# Reading a designed interface on an FMN-dependent NADH:quinone oxidoreductase

Q: What is the target?

A: It is an FMN-dependent NADH:quinone oxidoreductase from Gammaproteobacteria, an enzyme that uses NADH to reduce quinones. The binder is a small designed protein of 86 residues. Every structure and binding outcome described here is computed; none is measured.

Target sequence: MSKILVLNTGLNGEQSNSTKFTQMYLDVRKSSGLVDEVSVRDLNNEQLPHLSAQEMQAWMTPPEQQTVQQQQLAKLSDELIDELMAHDIVVIGMPMYNLGVPSTFKAYIDRIARAGKTFSYTENGPQGLVKNTKVVVLAARGGMYQGTPMDTQTGFIKGIYGLMGISEVDFIYAEGLNMGEEVAEKAWLAANEQLEQTV

Starting binder sequence: MSPLEIVREALAGSGDKVEAEEYLDELMEKFGEISPEAQGLALRALEAYNIAFGPAGFNYEALMDMIETLQRLAKVLKRDEAERAQ

Backbone model:
């Protein structure tokens, strides 16, 4: 029925709370009787390099003028954009590292936010080109940050996907996961209830 | 194409250096058809293009300056067209 791209960003793979959170999302959809085609990308296992001026130059060079090296650099971005465009729902497991997004997620964003591909500059600023895509962010955090200035993730993620034209960016938070067993259990129960309302 | 339409296309094509250059060249062919304020912005945009893609290598800040300058130019061209229509 739906094509779902799962982006896992946690450093500890299946042991990461954010990866468990994306599995919960899939489990709730299945329990609700939904049939999905799921693709999984673990950004921790696929080490994208830091963005360089050389890669940006490759993007801006017409394909017929690109060197083989430029073609290889542009391919990093082109393939990730194609993947994004091929899915109806993007589900992101999002831990908080150093009050921000994982560095691997920022590297991924650098490849999909492309002028002429996912947004276009207009006289009134950028305009998104991505249509019919929904983003669900499953934010797993040791402390409590939602609604405070310390939650840099929420604004950044909504802003960057919004730049590309994706206005449906839903956050589900599981916070306080390192503040004791009772707090964590309540956080997971509340997150699961919200998942059931969101799917 | 009108100067405003050319600027819109240059903005849309700013992710491709050849496409951006072609529209900037087309704009300069119409230089005498636009106001002195618009002429100044057009020259500034072309200068920013040349820095962004110059021999020193790709310059991201210059590219952003070109884009912002083109956005300002579009506003001036709209205002100029509205004034001529009155």
């Amino acid at each position: 029925m739906s094509k779902i791209l799962v982006l896992n960003t946690g450093l500890n793979g299946e042991q990461s709370n954010s990866t468990k959170f994306t599995q919960m999302y899939l489990d709730v959809r299945k329990s609700s009787g939904l049939v999905d085609e799921v693709s999984v990308r673990d950004l921790n296992n696929e080490q994208l390099p830091h963005l360089s001026a050389q890669e940006m130059q490759a993007w801006m060079t017409p394909p017929e003028q690109q060197t083989v090296q430029q073609q290889q650099l542009a391919k990093l971005s082109d393939e990730l954009i194609d993947e994004l465009m091929a899915h109806d729902i993007v589900v992101i497991g999002m831990p908080m590292y150093n009050l921000g997004v994982p560095s691997t997620f920022k590297a991924y964003i650098d490849r999909i936010a492309r002028a002429g591909k996912t947004f276009s500059y207009t006289e009134n600023g950028p305009q998104g080109l991505v249509k019919n895509t929904k983003v669900v962010v499953l934010a797993a955090r040791g402390g409590m940050y939602q609604g405070t200035p310390m939650d840099t993730q929420t604004g950044f993620i909504k802003g960057i996907y919004g730049l590309m034209g994706i206005s449906e960016v839903d956050f589900i938070y599981a916070e306080g996961l390192n503040m004791g067993e009772e707090v964590a259990e309540k956080a997971w129960l509340a997150a699961n209830e919200q998942l059931e309302q969101t799917v | 194409m009108s100067p405003l339409e050319i600027v819109r296309e240059a903005l849309a094509g700013s992710g491709d250096k050849v496409e951006a250059e072609e529209y900037l060249d087309e704009l300069m062919e119409k230089f005498g058809e636009i106001s002195p304020e618009a002429q100044g912005l057009a020259l500034r945009a072309l200068e920013a293009y040349n820095i962004a893609f110059g021999p020193a290598g790709f310059n991201y800040e210059a590219l952003m300056d070109m884009i912002e300058t083109l956005q300002r130019l579009a506003k001036v061209l709209k205002r100029d067209e509205a004034e001529r229509a009155q």

Q: What does the binding site look like?

A: It has two characters. One side is greasy: the target's A53, M56, Q57, W59 and M60 lie on helices, with T61 and P62 in the loop beyond. The other side is more polar: the strand residues S120, Y121 and T122 lead to E123, which carries a negative charge.

Q: How does the starting binder meet it?

A: Binder F53, F58, Y60 and L63 cover the target's methionines, while V18 sits against P62. Binder L11 and I67 meet Y121. Binder R8 and K78 form salt bridges with E123, and Q71 hydrogen-bonds to the backbone of T122. Each mutant below is compared with the best design so far, which at first is this starting binder.

## 1. A12G + G15T

Q: Categorise A12G + G15T against the best design so far: affinity-enhancing, affinity-reducing, or affinity-neutral?

A: Affinity-reducing, by prediction. The starting binder stays the best design so far. Position 12, on helix 1, only grazes the target's S120 and Y121, with alanine or with glycine. In the loop at position 15, threonine gains contact with M60 and A115 and a hydrogen bond to the backbone of A115. The added contacts do not explain the loss. Glycine can loosen a helix, so A12G may be part of the cost.

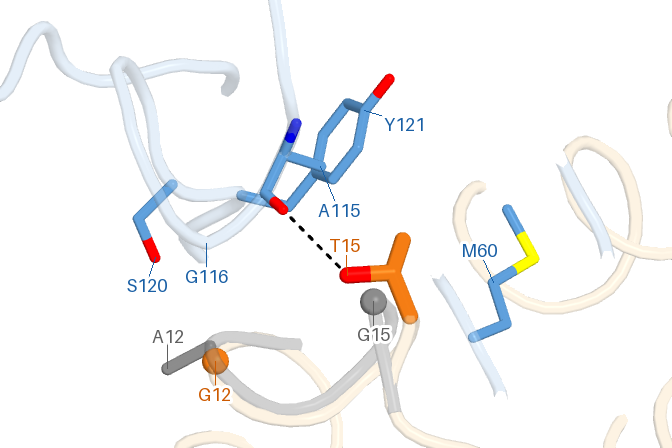
Swaps A12G and G15T beside the target's M60, A115, G116, S120 and Y121, with the old side chains gray, the new ones orange and the target's residues blue. Each close-up shows one of several predicted models, with close polar atoms joined by dashes; the description keeps to bonds found in a majority of the models.

## 2. L4W + R8I + K17H

Q: Is L4W + R8I + K17H likely to strengthen binding over the best design so far?

A: No, it probably weakens it a great deal, and the starting binder is kept. In that binder, L4 lies at the edge of E123, R8 forms a salt bridge with E123, and K17 bonds to M60 backbone to backbone. The mutant has no reliably predicted position on the target, so its new contacts cannot be read. A plausible factor is R8I, which puts an uncharged side chain where a positive one faced the target's negative E123.

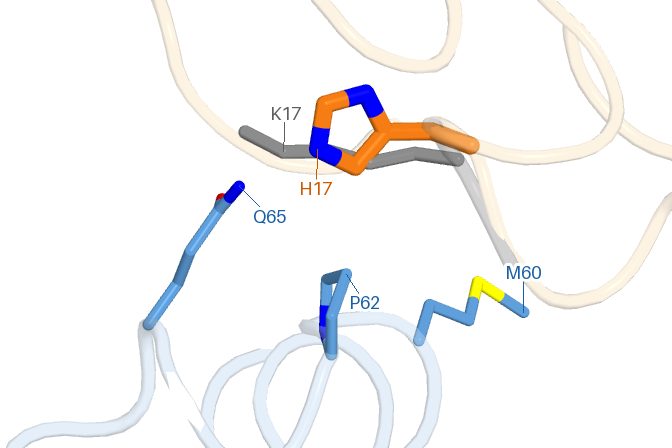
Swap K17H, laid onto the earlier design's pose, near the target's M60, P62 and Q65.

## 3. L11Q + G15M + F53W

Q: May I ask whether the L11Q + G15M + F53W mutant is predicted to bind the target less or more avidly than the best design so far?

A: Less avidly, and by a large margin, so the starting binder remains the reference. Before the swaps, L11 rests against the target's Y121, T122 and E123, G15 skims W59, M60 and A115, and F53 covers M60. Afterwards the model cannot place the binder with confidence. L11Q may contribute, since it puts a polar side chain where a greasy one was in contact, but the three swaps are not separated.

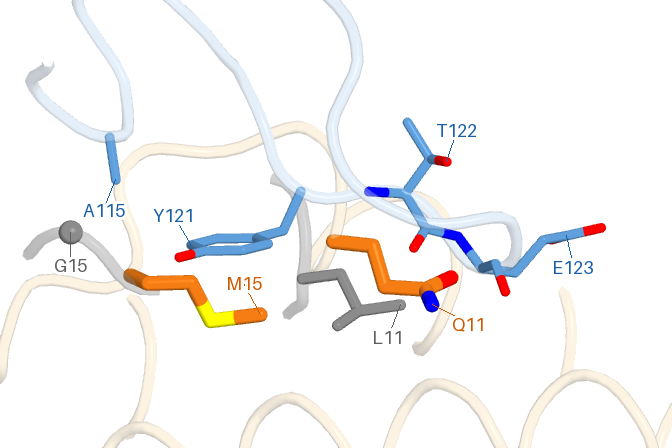
Swaps L11Q and G15M, laid onto the earlier design's pose, near the target's A115, Y121, T122 and E123.

## 4. D16E + K17E

Q: Would D16E + K17E be a gain or a loss for predicted binding to the target, relative to the best design so far?

A: A loss, though not among the large ones, and the starting binder stands. D16, in the loop before helix 2, lightly touches the target's M60 and P62; E16 touches only M60. At position 17 the backbone bond to M60 survives the change from lysine to glutamate. Contacts this similar do not account for the result. The pair does make this end of the binder more negative, which may matter.

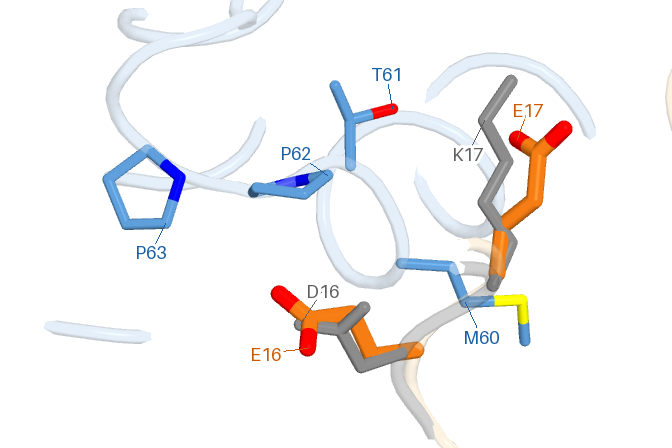
Swaps K17E and D16E beside the target's M60, T61, P62 and P63.

## 5. G15L + L63F + Q71H

Q: Categorise G15L + L63F + Q71H against the best design so far: affinity-enhancing, affinity-reducing, or affinity-neutral?

A: Affinity-reducing, strongly so by prediction; nothing is carried forward. The starting binder has a small glycine at 15 near W59, M60 and A115, L63 against M60, and Q71 bonded to the backbone of T122 while resting on E123. The mutant's placement is too uncertain to show what replaces these contacts. With three swaps at three separate points, the blame cannot be assigned.

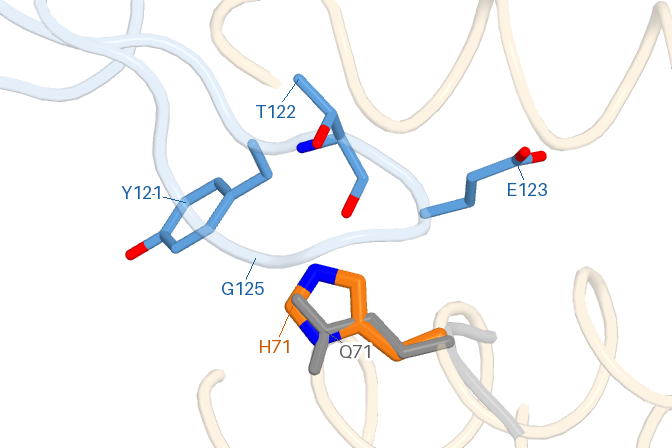
Swap Q71H near the target's Y121, T122, E123 and G125.

## 6. L11V + F58L + L63M

Q: Is L11V + F58L + L63M likely to strengthen binding over the best design so far?

A: No, it probably weakens it severely, and the starting binder is retained. All three positions make greasy contacts: L11 with Y121, T122 and E123, F58 with A53, M56, Q57 and M60, and L63 with M60. No trustworthy pose exists for the mutant. The swaps stay greasy, so polarity is not the issue; the lost aromatic ring at 58 and the shorter side chain at 11 may both leave the surface less well filled.

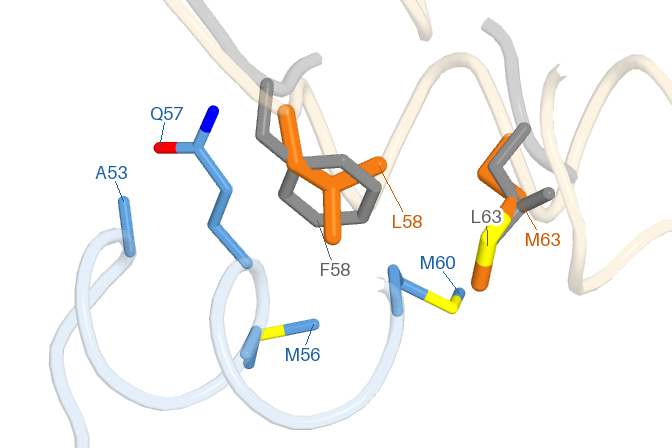
Swaps F58L and L63M near the target's A53, M56, Q57 and M60.

## 7. K17S + L63Y

Q: May I ask whether the K17S + L63Y mutant is predicted to bind the target less or more avidly than the best design so far?

A: More avidly. Both swaps are carried forward, and this mutant becomes the best design so far. At position 17, at the start of helix 2, the backbone bond to M60 is kept, and the serine side chain adds a hydrogen bond to M60's backbone. On helix 4, Y63 still rests on M60, now with an aromatic ring. The extra hydrogen bond is a likely contributor, but the two swaps arrive together and neither can claim the gain alone.

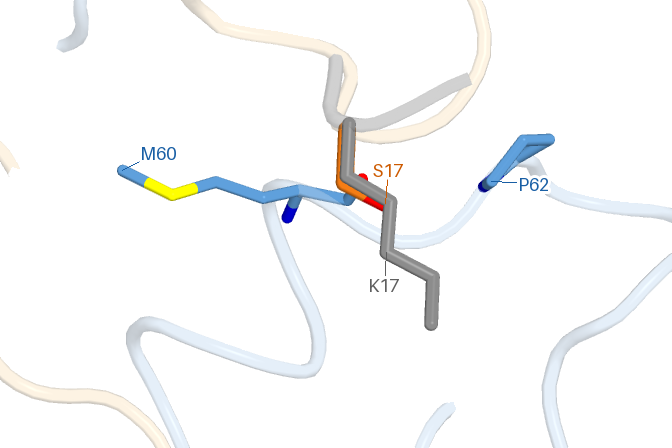
Swap K17S beside the target's M60 and P62.

## 8. R8D + A12P + A74F

Q: Would R8D + A12P + A74F be a gain or a loss for predicted binding to the target, relative to the best design so far?

A: A loss, and a large one; the K17S + L63Y design remains the reference. There, R8 pairs with the target's E123, A12 brushes S120 and Y121, and A74 brushes E123. The mutant cannot be placed confidently. R8D is the readiest suspect, because it sets a negative side chain where a positive one met the negative E123, though A12P and A74F may also do harm.

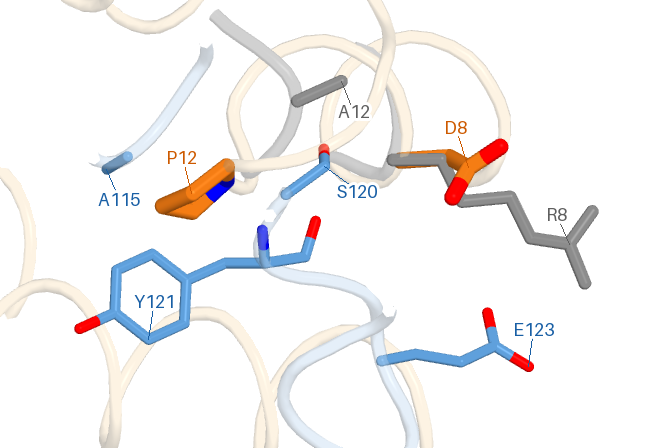
Swaps R8D and A12P, laid onto the earlier design's pose, near the target's A115, S120, Y121 and E123.

## 9. L4R + S14N + I67L

Q: Categorise L4R + S14N + I67L against the best design so far: affinity-enhancing, affinity-reducing, or affinity-neutral?

A: Affinity-reducing, by a wide predicted margin, so the three swaps are dropped. R4 does gain a salt bridge with the target's E123, but K78 loses its own bridge to that residue. L11 also comes away from T122, and Q71 from E123. N14 shifts from brushing Y121 to brushing A115 and G116, while L67 still rests on Y121. The new charge pair seems to replace an existing one rather than add to it.

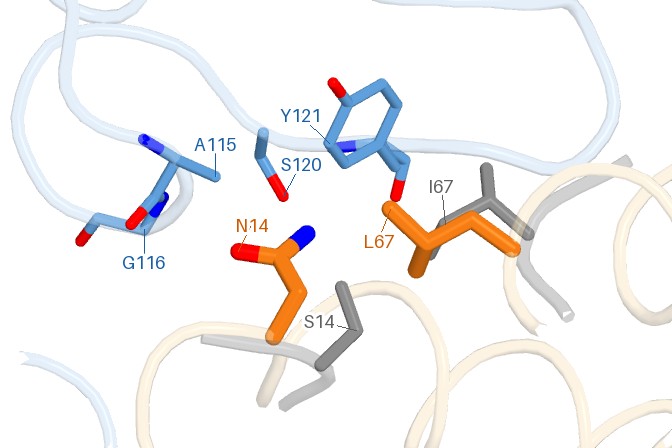
Swaps S14N and I67L near the target's A115, G116, S120 and Y121.

## 10. D16N + F31L + A48G

Q: Is D16N + F31L + A48G likely to strengthen binding over the best design so far?

A: Yes, likely. All three swaps are carried forward alongside K17S and L63Y, making a new best design so far. The contacts do not explain it: D16 rests on the target's P62, whereas N16 only grazes M60 and P62. Positions 31 and 48, on helices 2 and 3, have no steady contact with the target before or after. D16N removes a negative charge at the edge of the site, which may help, but the three effects are not separated.

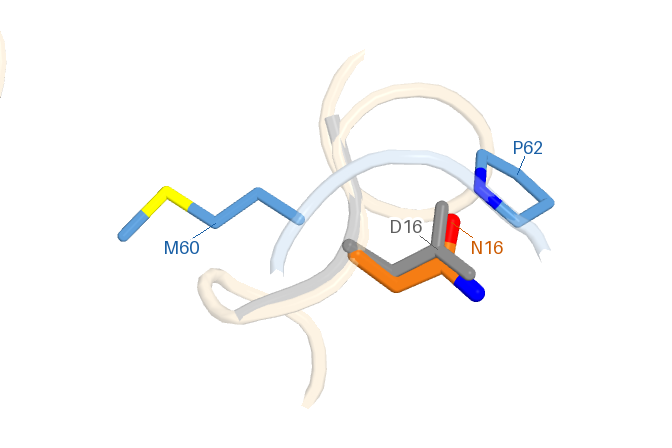
Swap D16N beside the target's M60 and P62.

## 11. R8K + Q71R

Q: May I ask whether the R8K + Q71R mutant is predicted to bind the target less or more avidly than the best design so far?

A: Much less avidly, so the design with N16, L31 and G48 stays in place. K8 keeps both the packing and the salt bridge with the target's E123. Q71 had bonded to the backbone of T122; R71 loses that bond and rests on E123 and G125 instead. Binder F58 also picks up contact with A53. The lost hydrogen bond is a reasonable partial explanation, though R8K is not cleared.

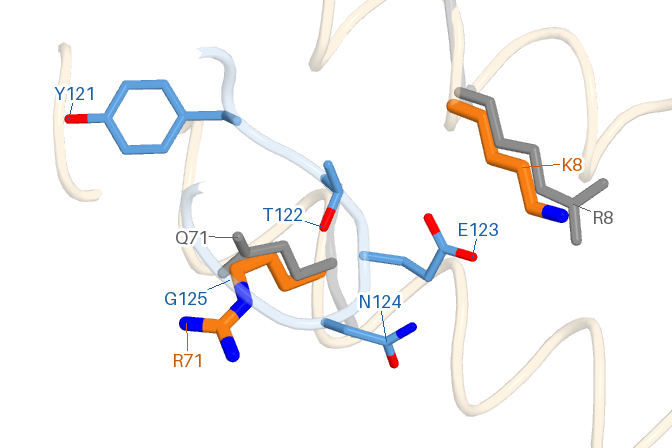
Swaps Q71R and R8K near the target's Y121, T122, E123, N124 and G125.

## 12. L11F + A12T

Q: Would L11F + A12T be a gain or a loss for predicted binding to the target, relative to the best design so far?

A: A loss, again large, and neither swap is kept. F11 touches the same three target residues as L11 did: Y121, T122 and E123. T12 gives up the faint contact that A12 had with S120 and Y121, and F58 gains contact with A53. None of this accounts for so big a drop. Phenylalanine is bulkier than leucine, so a poorer fit at 11 is possible but not shown.

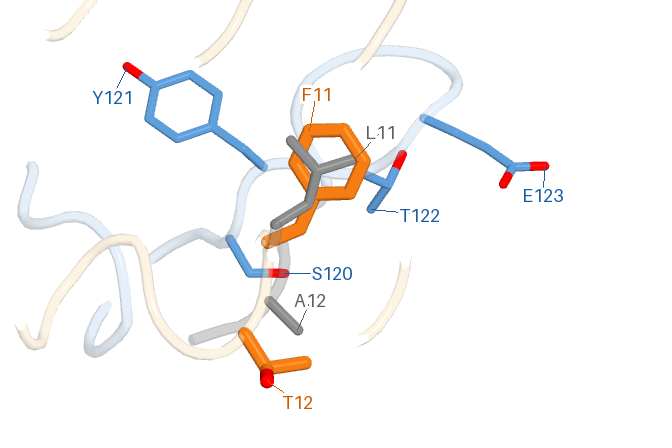
Swaps L11F and A12T beside the target's S120, Y121, T122 and E123.

## 13. R8Q + F53Y

Q: Categorise R8Q + F53Y against the best design so far: affinity-enhancing, affinity-reducing, or affinity-neutral?

A: Affinity-reducing, with a large predicted effect; the best design so far is unchanged. Q8 still lies on the target's E123 and hydrogen-bonds to it, but the salt bridge is gone. Y53 covers M60 as F53 did, and binder Y63 gains contact with Y121. Losing the positive charge opposite E123 probably matters, with F53Y as a possible second cause.

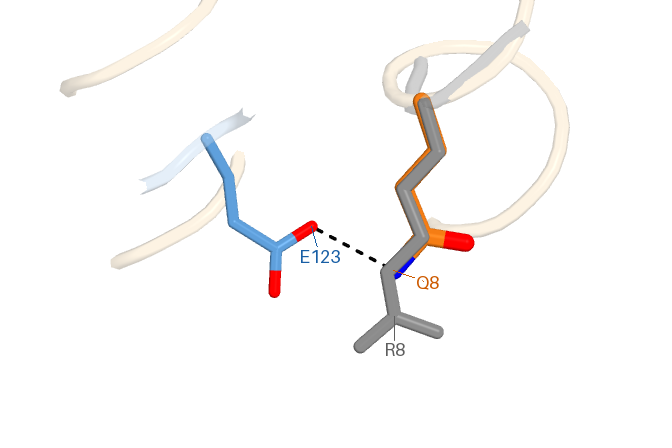
Swap R8Q beside the target's E123.

## 14. A12V + G15L

Q: Is A12V + G15L likely to strengthen binding over the best design so far?

A: No, it probably weakens it markedly, and both swaps are discarded. V12 grazes S120 and Y121 just as A12 did, and L15 keeps only a light touch on M60. The larger changes lie elsewhere: S17 loses its side-chain hydrogen bond to the backbone of M60, and R8 and Q71 no longer rest on E123, although N16 now sits against M60 and P62. The added bulk may shift the binder slightly, at the expense of better contacts.

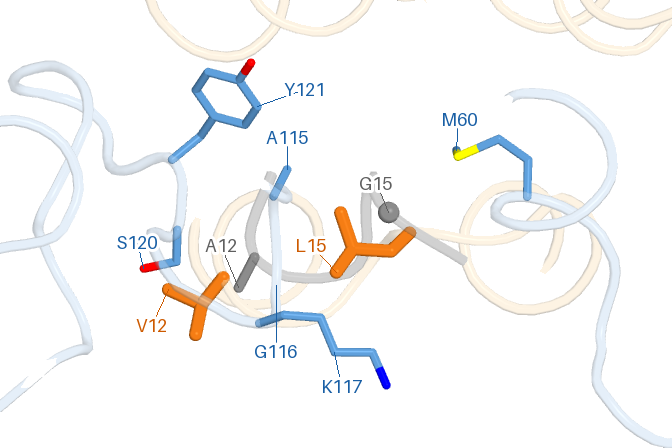
Swaps G15L and A12V near the target's M60, A115, G116, K117, S120 and Y121.

## 15. R8Y + Q71H

Q: May I ask whether the R8Y + Q71H mutant is predicted to bind the target less or more avidly than the best design so far?

A: Less avidly, by a large margin, so R8 and Q71 stay. Y8 still lies against the target's E123 but cannot form the salt bridge. H71 keeps the hydrogen bond to the backbone of T122, yet rests on G125 instead of E123, and L11 also loses touch with E123. The missing charge at position 8 is the clearest likely cause, though Q71H may add to it.

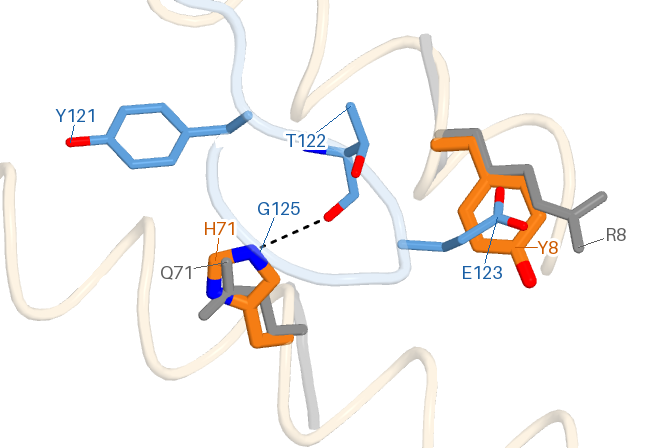
Swaps Q71H and R8Y near the target's Y121, T122, E123 and G125.

## 16. F58V + Y60L + I67R

Q: Would F58V + Y60L + I67R be a gain or a loss for predicted binding to the target, relative to the best design so far?

A: A loss, and a heavy one; the reference design holds. V58 still touches Q57 and M60, and its backbone bonds to Q57, but contact with M56 is gone. L60 reaches A53, M56 and M60, more than Y60 did, and R67 stays against Y121. N16 and A74 gain contacts, while R8 and L11 lose theirs with E123 and S17 loses its backbone-to-backbone bond with M60. Two aromatic rings vanish from the greasy side, which may outweigh the gains.

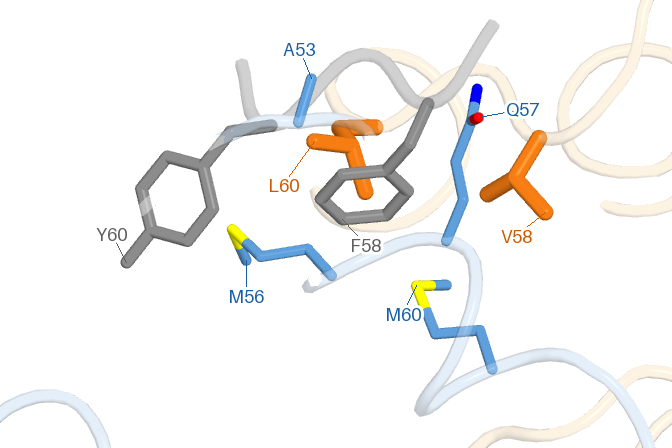
Swaps F58V and Y60L near the target's A53, M56, Q57 and M60.

## 17. G15P + F58I + I67E

Q: Categorise G15P + F58I + I67E against the best design so far: affinity-enhancing, affinity-reducing, or affinity-neutral?

A: Affinity-reducing, strongly so by prediction, and nothing is carried forward. In the reference, G15 skims W59, M60 and A115, F58 covers M56, Q57 and M60, and I67 rests on Y121. The mutant has no dependable pose to compare. I67E puts a charge where a greasy side chain met the target's tyrosine, a plausible cost, but the other two swaps may share it.

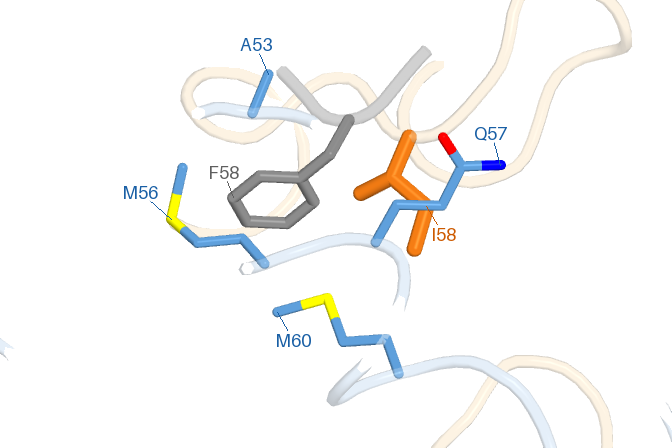
Swap F58I near the target's A53, M56, Q57 and M60.

## 18. R8N + F58G

Q: Is R8N + F58G likely to strengthen binding over the best design so far?

A: No, it probably weakens it greatly, and the reference design stays. N8 hydrogen-bonds to the target's E123 but has no charge for a salt bridge. G58, with no side chain to speak of, merely skims A53 and Q57 where F58 covered M56, Q57 and M60. Binder Y63 gains contact with Y121. Both swaps remove something substantial, so both may contribute.

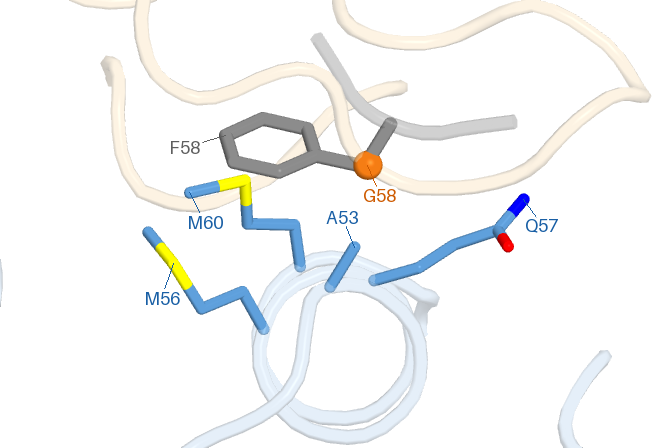
Swap F58G near the target's A53, M56, Q57 and M60.

## The overall best design

Q: Which design comes out ahead?

A: The mutant from heading 10, which carries D16N + K17S + F31L + A48G + L63Y. It is predicted to bind far better than the starting binder, and its modelled interface is confident. Whether it binds in reality is unknown.

Best design sequence: MSPLEIVREALAGSGNSVEAEEYLDELMEKLGEISPEAQGLALRALEGYNIAFGPAGFNYEAYMDMIETLQRLAKVLKRDEAERAQ

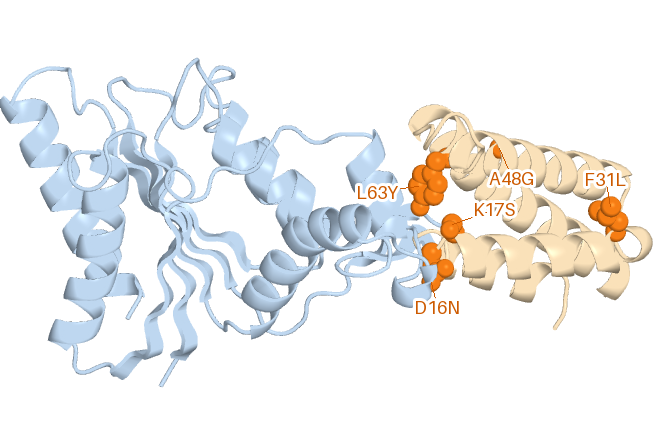
The whole final complex, with the target pale blue, the binder pale orange and the side chains that differ from the start shown as orange spheres.

## What this target wants from a binder

Q: Which positions carry the interface, and what does each need?

A: The predictions favor a positive side chain facing the target's E123. R8 and K78 fill that role; every mutant that changes R8 fares far worse, even with lysine, though always alongside other swaps. They also favor Q71, which bonds to the backbone of T122, over histidine or arginine.

On the greasy side, F58 looks important: leucine, valine, isoleucine and glycine all appear in much weaker mutants. F53 and Y60 join it over the methionines, and V18, never varied, sits against P62. At 63, tyrosine is part of a gain, while phenylalanine and methionine appear only in losses. L11 and I67 meet Y121, and no replacement tried at either is in an improved mutant.

At 17, serine is favored over glutamate or histidine, and it can bond to M60's backbone. At 16, asparagine comes with a gain and glutamate with a loss.

Q: What should be avoided?

A: The predictions argue against removing the charge at 8, trimming the ring at 58, or placing charge at 67. They also disfavor changing A12 or G15, where every swap tried sits in a weaker mutant. New contacts are no guarantee: G15T and L4R both gain bonds in mutants that lose overall. Since swaps always come in groups, these lessons are leads to test one at a time, not settled rules.